# Reviewing a nanobody against a Geomonas hemerythrin-like protein

The target was a hemerythrin-like domain-containing protein from Geomonas, possibly a single domain of it. The site was a helical surface of mostly hydrophobic residues, with a few charged ones.

Target sequence: MVLPQWSSQLSVGLKQLDDNHQLLFKLLHIIDAEATCSGEGMVALLTALLTLSMCHFRCEEDWMTRLAFAGAGLHKEEHDAFVARVTSYRTAFMKGEAVSKGLVSFLESWMVQHFCSTNQEFRLFLMQNGYVTNQTGKVALDI

Starting nanobody (VHH): EVQLVESGGGLVQAGGSLRLSCVASGITIDLGFLAWYRQPPGNERDWVATIIPWVAQYADSVKGRFTVSRDNAKNTLYLQMNSLEPEDTATYYCWDYLRRIWGQGTLVTVSS

The predicted pose of the binder on its target:
């Protein structure tokens, strides 16, 4: 499985969320590229990942609640699983455990599920209810 | 062409301070994913500090003494080094995670 590349097709149509997704995407690619490195540097990258993702997830979940998106619960479950697994990997790195292969496999799998599938359910909801234009990728103003 | 150029290294007595600069060209560092590393004489490069949007992190050996920052107007990453110790003697490098490029390094020598 390969790490997905960012494209405007992954946009959900809300600029704040899309900007945060792009930052998370870059950080996930950095962590994947640095996974064979060990020590304090990787712990720092995982700490940054937790900080950025938890802040973003709270923002996104608030939007889903305000808009009464029926899929909010399942979406939050994926967020919670990500936070729990990354926290577990950070703890393992702090203890000097060799977990790089497991981390890379998890990140690749989660990114495909979350960005290519789970987020697209929210994009469809936003379009169907008129919260974004019929061309969610174009609402990100990439033309 | 993308380049990182470090400066500000030199000889300083223990307890002293230095500020290193890493000037970027060919890219903007506003939302950059950047780090400082150091290579003590005869040793491997060690991670010193990372700065990314919203987050700065430090190696335990430098926490409380070193501070990383950026100046977007000057497209420059800084490393402020205080309370320097002889163990801080190293060539200091900046690193761009996204473009995977190193600067040329700047030598810091801390004498007793």
């Amino acid at each position: 499985m390969v790490l997905p590349q960012w494209s405007s097709q992954l946009s959900v149509g809300l600029k704040q969320l899309d900007d945060n997704h792009q930052l998370l995407f870059k950080l996930l690619h950095i962590i994947d590229a640095e996974a064979t490195c060990s020590g304090e540097g990787m712990v720092a990258l995982l700490t940054a990942l937790l900080t950025l993702s938890m802040c973003h997830f709270r923002c996104e979940e608030d939007w889903m609640t305000r808009l009464a998106f029926a899929g909010a619960g399942l979406h939050k479950e994926e967020h919670d699983a990500f936070v729990a697994r990354v926290t577990s990997y950070r703890t393992a790195f702090m203890k000097g455990e060799a977990v790089s292969k497991g981390l890379v496999s998890f990140l690749e799998s989660w990114m495909v599920q979350h960005f290519c599938s789970t987020n697209q359910e929210f994009r469809l909801f936003l379009m169907q209810n008129g919260y974004v234009t019929n061309q969610t990728g174009k609402v990100a103003l990439d033309i | 062409e993308v380049q990182l150029v470090e400066s500000g290294g030199g000889l300083v007595q223990a307890g002293g301070s230095l500020r290193l600069s890493c000037v970027a060209s060919g890219i903007t560092i506003d939302l950059g994913f950047l780090a400082w590393y150091r290579q003590p004489p005869g040793n491997e490069r060690d991670w010193v500090a990372t700065i990314i949007p919203w987050v700065a992190q430090y190696a335990d050996s430098v926490k409380g003494r070193f501070t990383v920052s950026r100046d977007n107007a000057k497209n420059t990453l800084y490393l402020q080094m205080n309370s320097l110790e002889p163990e801080d003697t190293a060539t200091y490098y900046c690193w761009d995670y996204l473009r995977r490029i190193w600067g040329q390094g700047t030598l810091v020598t801390v004498s007793s």

All structures and binding effects here were predicted by computation, and none was measured in a laboratory. Numbering is sequential along each chain, not by an antibody scheme.

Initially, the binder's CDR1 lay against target L23, K26, L27 and I30. CDR2 covered L27, A44, T47, A48, T51 and L52, CDR3 met K26, I30, E34 and L45, and the framework reached E40, G41 and A44. Each design was built on and compared with the template, the best design up to that point.

## Y to F at position 97

It was through Y to F at position 97 that CDR3 was modified, and predicted affinity fell. The tyrosine had rested against target I30, E34 and L45, whereas the phenylalanine design could not be placed reliably. The hydroxyl seemed to matter, though the contacts did not show why. The starting sequence remained the template.

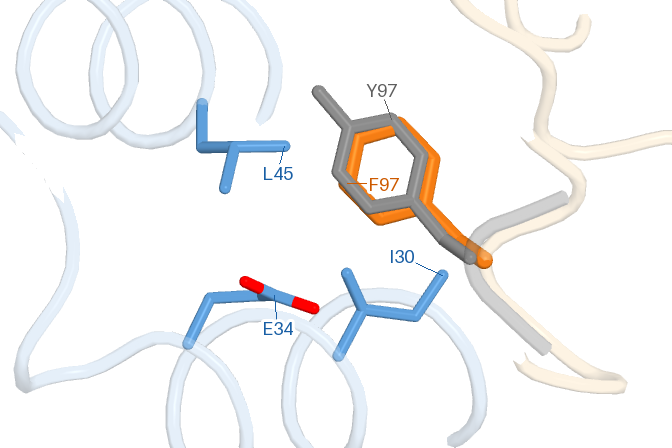
Y to F at position 97 beside target I30, E34 and L45, with the old side chain gray, the new one orange and target residues blue. In every panel, a dashed line is a polar contact in that particular model; a bond that most other predictions lack is treated as absent in the text.

## Q to Y at position 57

The short version for Q to Y at position 57: likely far better binding. In CDR2, glutamine had touched target A44 and T47. Tyrosine kept both, reached A48 and hydrogen-bonded to its backbone, plausibly because the ring could cover small side chains while presenting a hydroxyl. Binder W54 gained target L23 and L27, although binder I52 lost L27 and V55 lost A48. This design became the template.

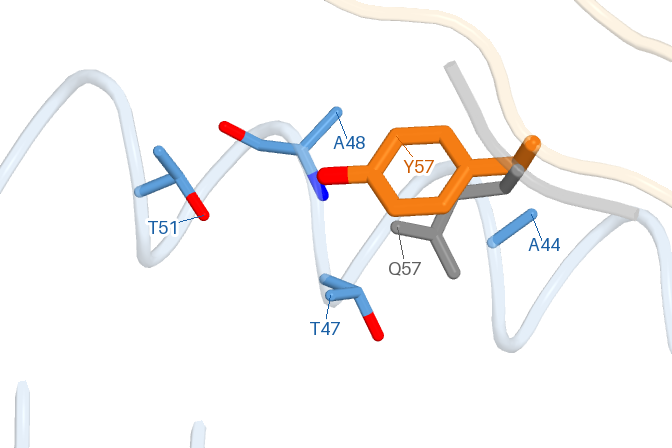
Q to Y at position 57, with target A44, T47, A48 and T51.

## A to F at position 59

Honestly, A to F at position 59 looked like a large step backward in the prediction. This CDR2 alanine had only grazed target E40, and with phenylalanine no dependable binding arrangement emerged. There may have been too little room for a ring.

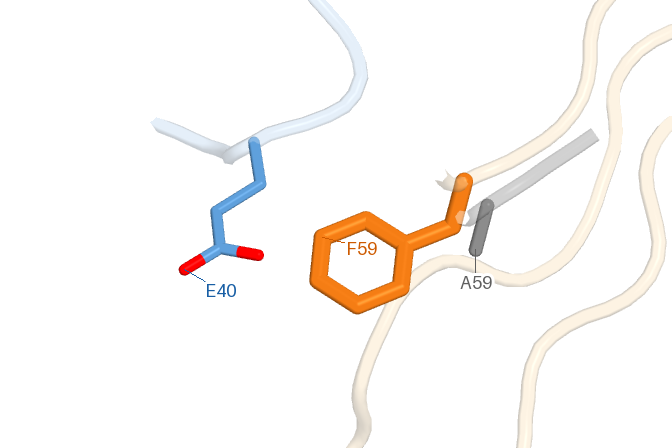
A to F at position 59, with target E40.

## L to W at position 98

For the design with L to W at position 98, predicted binding strength shrank sharply. The CDR3 leucine had lain against target K26 and I30, and tryptophan traded I30 for H29. Binder W54 also lost target L27, and Y57 lost its hydrogen bond, suggesting that the larger ring disturbed the wider fit.

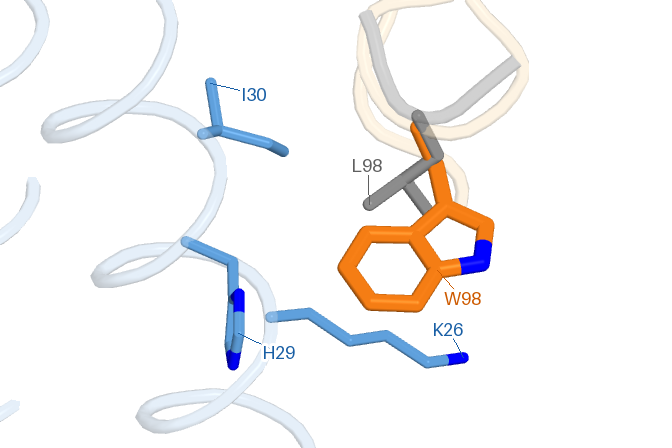
L to W at position 98, with target K26, H29 and I30.

## L to Y at position 98

Should L to Y at position 98 be made, the prediction ran, recognition of the target would deteriorate greatly. Tyrosine only skimmed target K26 and I30. The same CDR2 contacts disappeared as with tryptophan, and binder D60 eased off target E40. Leucine apparently fitted here better than either aromatic, and it stayed.

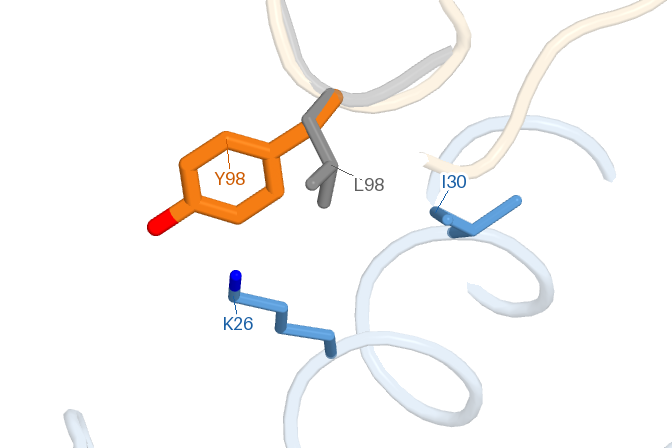
L to Y at position 98, with target K26 and I30.

## Y to R at position 57

Per the model, binding after Y to R at position 57 moved downward from the template. Arginine kept target A44 and T47 but gave up A48 and the backbone hydrogen bond. Binder I52, P53 and V55 gained hydrophobic contacts, seemingly too little compensation, while W54 lost target L27.

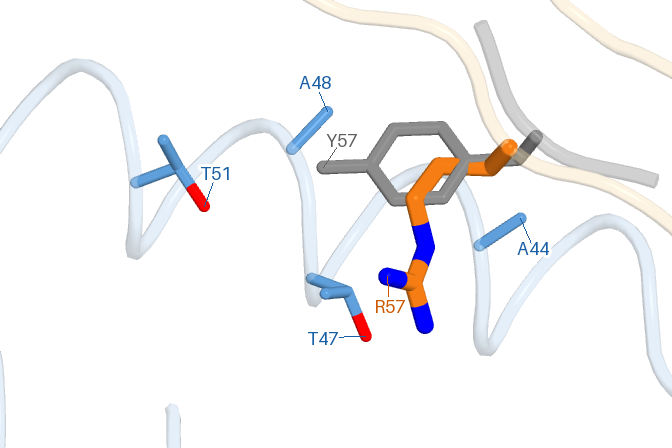
Y to R at position 57, with target A44, T47, A48 and T51.

## Y to W at position 57

It was through Y to W at position 57 that the binder was next altered, and its computed affinity fell steeply. Tyrosine's hold on target A44, T47 and A48 gave way to an uncertain placement. The bulkier indole may have been unable to reproduce that geometry.

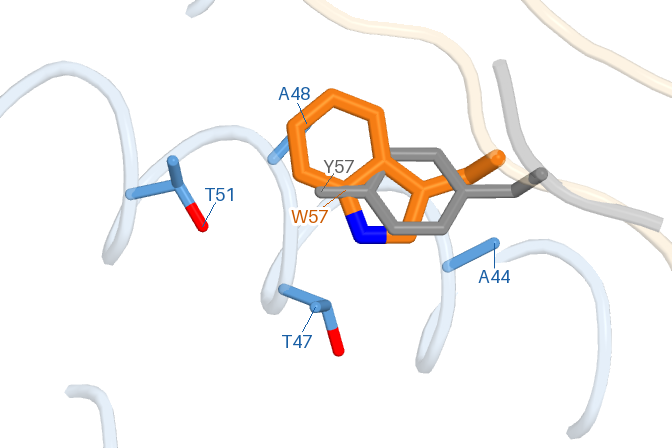
Y to W at position 57, with target A44, T47, A48 and T51.

## F to S at position 33, T to I at 50, Y to E at 57, L to V at 98

The short version for these four changes: likely far worse binding. In the template, binder F33 and L98 had covered target K26 and I30, Y57 had reached A48, and T50 had brushed L45. The new design had no trustworthy placement. Lost hydrophobic coverage was a plausible cause, but no single change could be blamed.

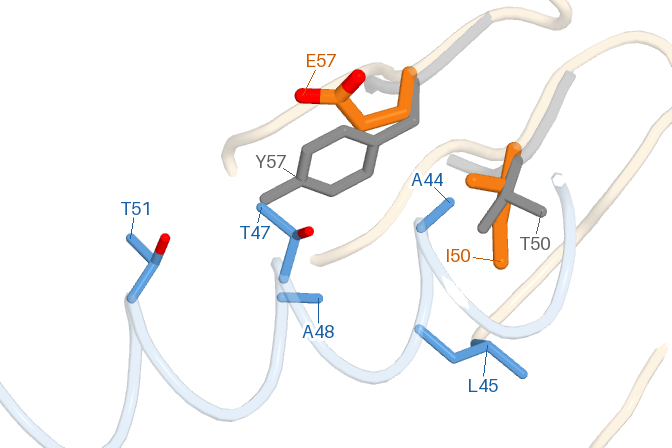
Y to E at position 57 and T to I at 50, laid onto the template's pose, with target A44, L45, T47, A48 and T51.

## W to F at position 54

Frankly, W to F at position 54 looked like a step backward in modelled binding. The CDR2 tryptophan had spanned target L23, L27 and L52, while phenylalanine reached only L23, and binder Y57 lost its hydrogen bond. The smaller ring probably covered these leucines less well.

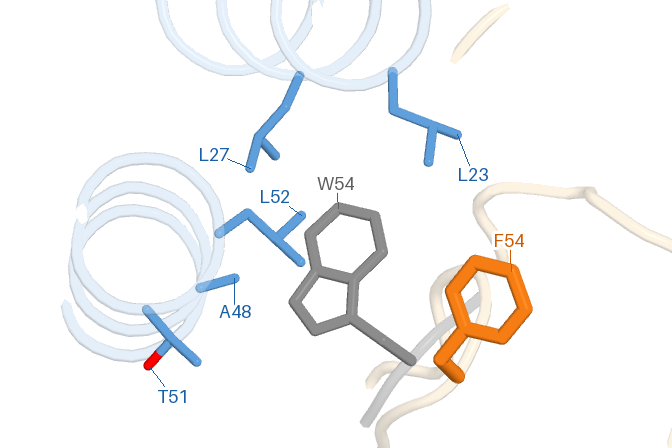
W to F at position 54, with target L23, L27 and L52.

## Y to F at position 57

For the design with Y to F at position 57, expected binding strength shrank greatly. The complex could no longer be modelled with confidence. Only the hydroxyl had been removed, which suggested that its hydrogen bond to the target's A48 backbone mattered in this template.

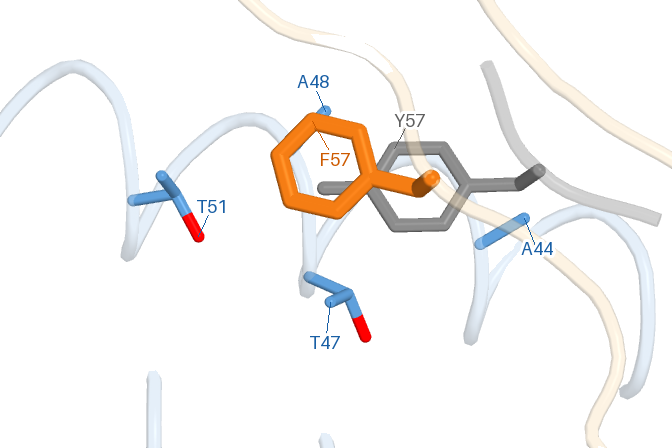
Y to F at position 57, with target A44, T47, A48 and T51.

## F to H at position 33, T to N at 50, W to K at 54, Y to D at 57

Were these four changes made, the model indicated, recognition would deteriorate severely. Binder F33, W54 and Y57 had covered hydrophobic target residues including L27, I30, A48 and L52, while T50 had been marginal. No convincing arrangement replaced theirs. Burying polar and charged groups there was probably costly, though their effects were not separated.

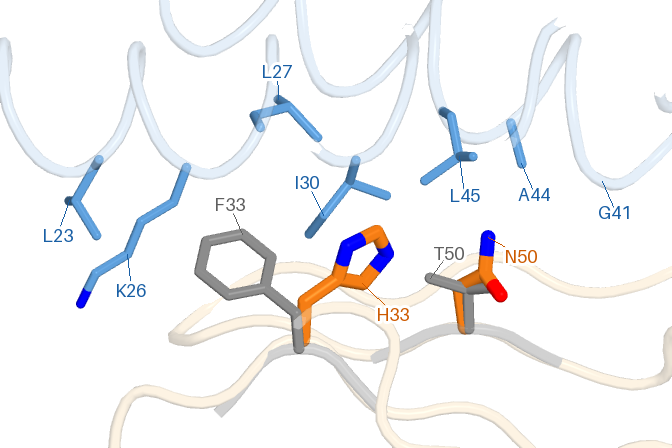
F to H at position 33 and T to N at 50, laid onto the template's pose, with target L23, K26, L27, I30 and L45.

## P to I at position 53, A to S at 59, Y to H at 97, L to A at 98

Per the model, binding after these four changes moved far downward. Binder I53 settled against target L23, S59 stayed marginal at E40, and H97 kept I30 and L45 while hydrogen-bonding to E34. However, binder A98 lost target K26 and scarcely reached I30, the nanobody shifted, and W54 left the target leucines. The losses apparently outweighed the local gains.

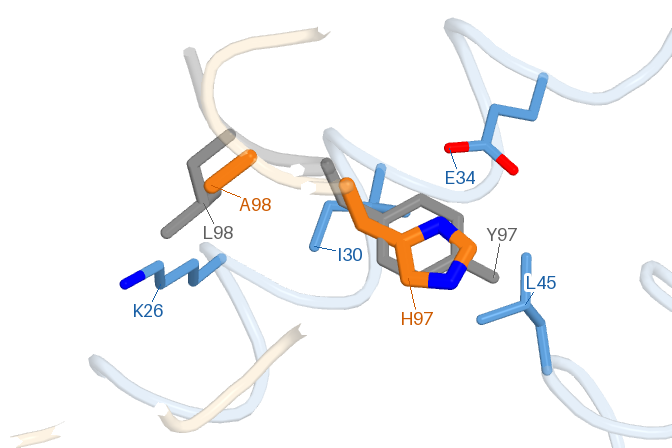
Y to H at position 97 and L to A at 98, with target K26, I30, E34 and L45.

## P to V at position 53

It was through P to V at position 53 that CDR2 was modified, and predicted affinity rose. Valine, like proline, only grazed target L23, so the benefit was probably indirect, perhaps from a freer backbone. Binder D30 gained a salt bridge to target K26 and I52 regained L27, although W54 lost L23, L27 and L52. This design, carrying V53 and Y57, became the template.

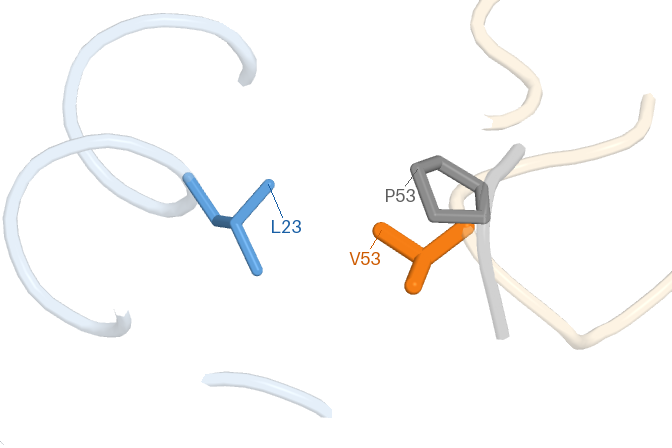
P to V at position 53, with target L23.

## L to N at position 31, F to Y at 33, A to I at 56, Y to N at 57

The short version for this set of changes: likely better binding. In CDR1, N31 reached target L23, whereas leucine had made no steady contact. Binder Y33 kept target K26 and I30, added L27 and hydrogen-bonded to the L23 backbone, which phenylalanine's side chain could not do. Position 56 still made no steady contact, and N57 kept only target A44.

Elsewhere, binder V53 gained target L23 and L52, W54 gained T51, and D30 lost its salt bridge. The gains may have offset the smaller footprint at 57, but no change was isolated. All four passed into the template.

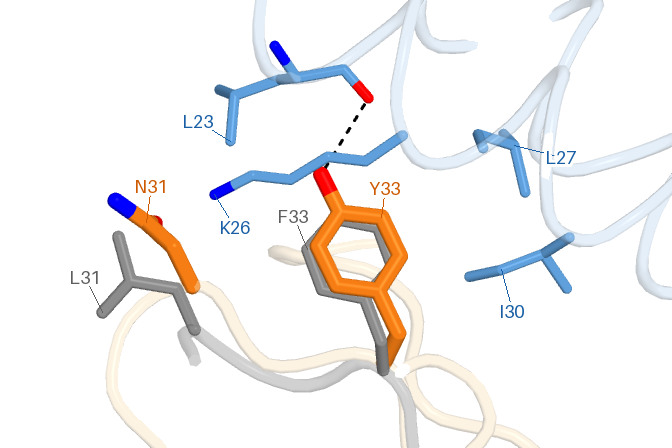
F to Y at position 33 and L to N at 31, with target L23, K26, L27 and I30.

## I to Y at position 52

Honestly, I to Y at position 52 looked like a major setback in predicted binding. The CDR2 isoleucine had nestled among target L27, L45 and A48, and the tyrosine design could not be positioned with any certainty. That hydrophobic space was probably too tight for a long, polar-tipped ring.

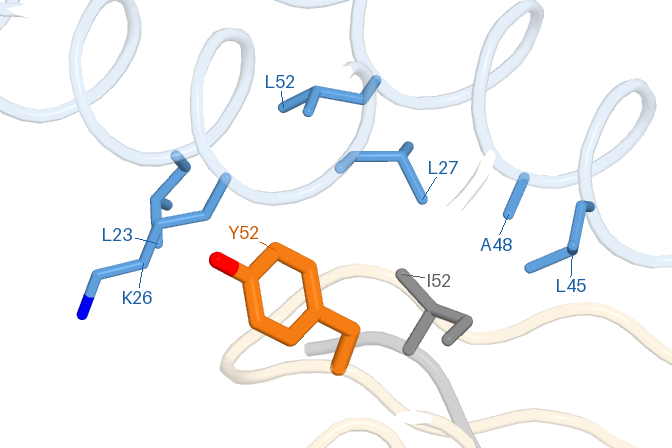
I to Y at position 52, with target L27, L45 and A48.

## Y to I at position 97

For the design with Y to I at position 97, computed binding strength shrank drastically. Isoleucine kept target I30 but missed E34 and L45. Binder N31 also lost target L23, and Y33 lost L27 and its hydrogen bond, suggesting that tyrosine at 97 had helped seat CDR1 as well.

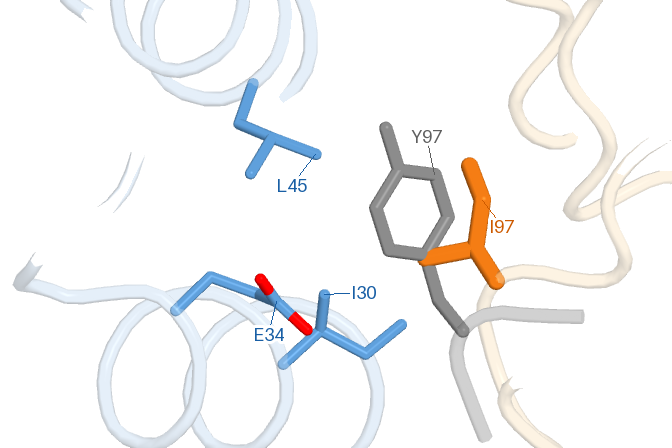
Y to I at position 97, with target I30, E34 and L45.

## T to A at position 50, A to V at 59, Y to F at 97, R to L at 100

Should these four changes be made, recognition was expected to deteriorate greatly. Binder T50 and A59 had been peripheral, but Y97 had touched target I30, E34 and L45, and R100 had formed a salt bridge with E34. No reliable complex emerged. Leucine could not supply that bridge, and F97 had already fared worse alone, so both may have contributed.

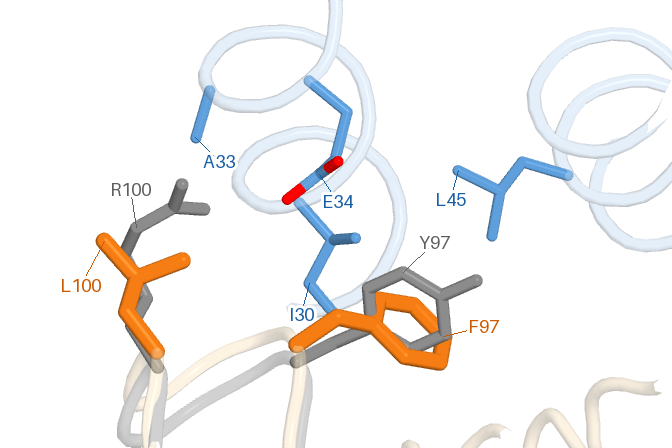
Y to F at position 97 and R to L at 100, laid onto the template's pose, with target I30, A33, E34 and L45.

## The resulting nanobody

The best design carried L to N at position 31, F to Y at 33, P to V at 53, A to I at 56 and Q to N at 57. It was predicted to bind far better than the starting nanobody, and its interface was modelled with confidence.

Final sequence: EVQLVESGGGLVQAGGSLRLSCVASGITIDNGYLAWYRQPPGNERDWVATIIVWVINYADSVKGRFTVSRDNAKNTLYLQMNSLEPEDTATYYCWDYLRRIWGQGTLVTVSS

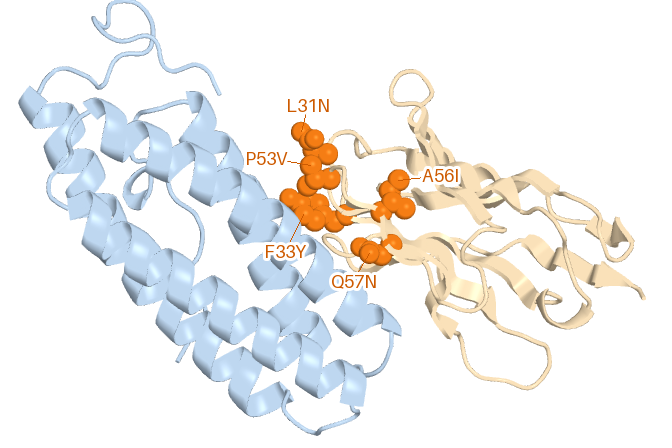
The whole final complex, with the target pale blue, the binder pale orange and side chains that differ from the start as orange spheres.

## What this target wants from a binder

The predictions favored closely fitted hydrophobic coverage with a few polar anchors. In CDR1, that meant Y33 against target K26, L27 and I30 and bonded to the L23 backbone, with N31 alongside, though these were tested only within a group. In CDR2, the branched I52, V53 and V55 and the large W54 covered the target leucines, A48 and T51. Position 57 depended on context: tyrosine was best among single changes, yet asparagine served in the best combination.

In CDR3, the predictions favored tyrosine at 97 against target I30, E34 and L45, and leucine at 98 against K26 and I30. Binder R100 paired with target E34, while framework W47 and D60 met E40, the latter through a backbone hydrogen bond despite their like charges. None of those three was changed alone.

The predictions disfavored the aromatics tried at 52, 59 and 98, phenylalanine at 54, 57 or 97, arginine or tryptophan at 57, isoleucine at 97, and making several hydrophobic contact residues smaller or charged at once.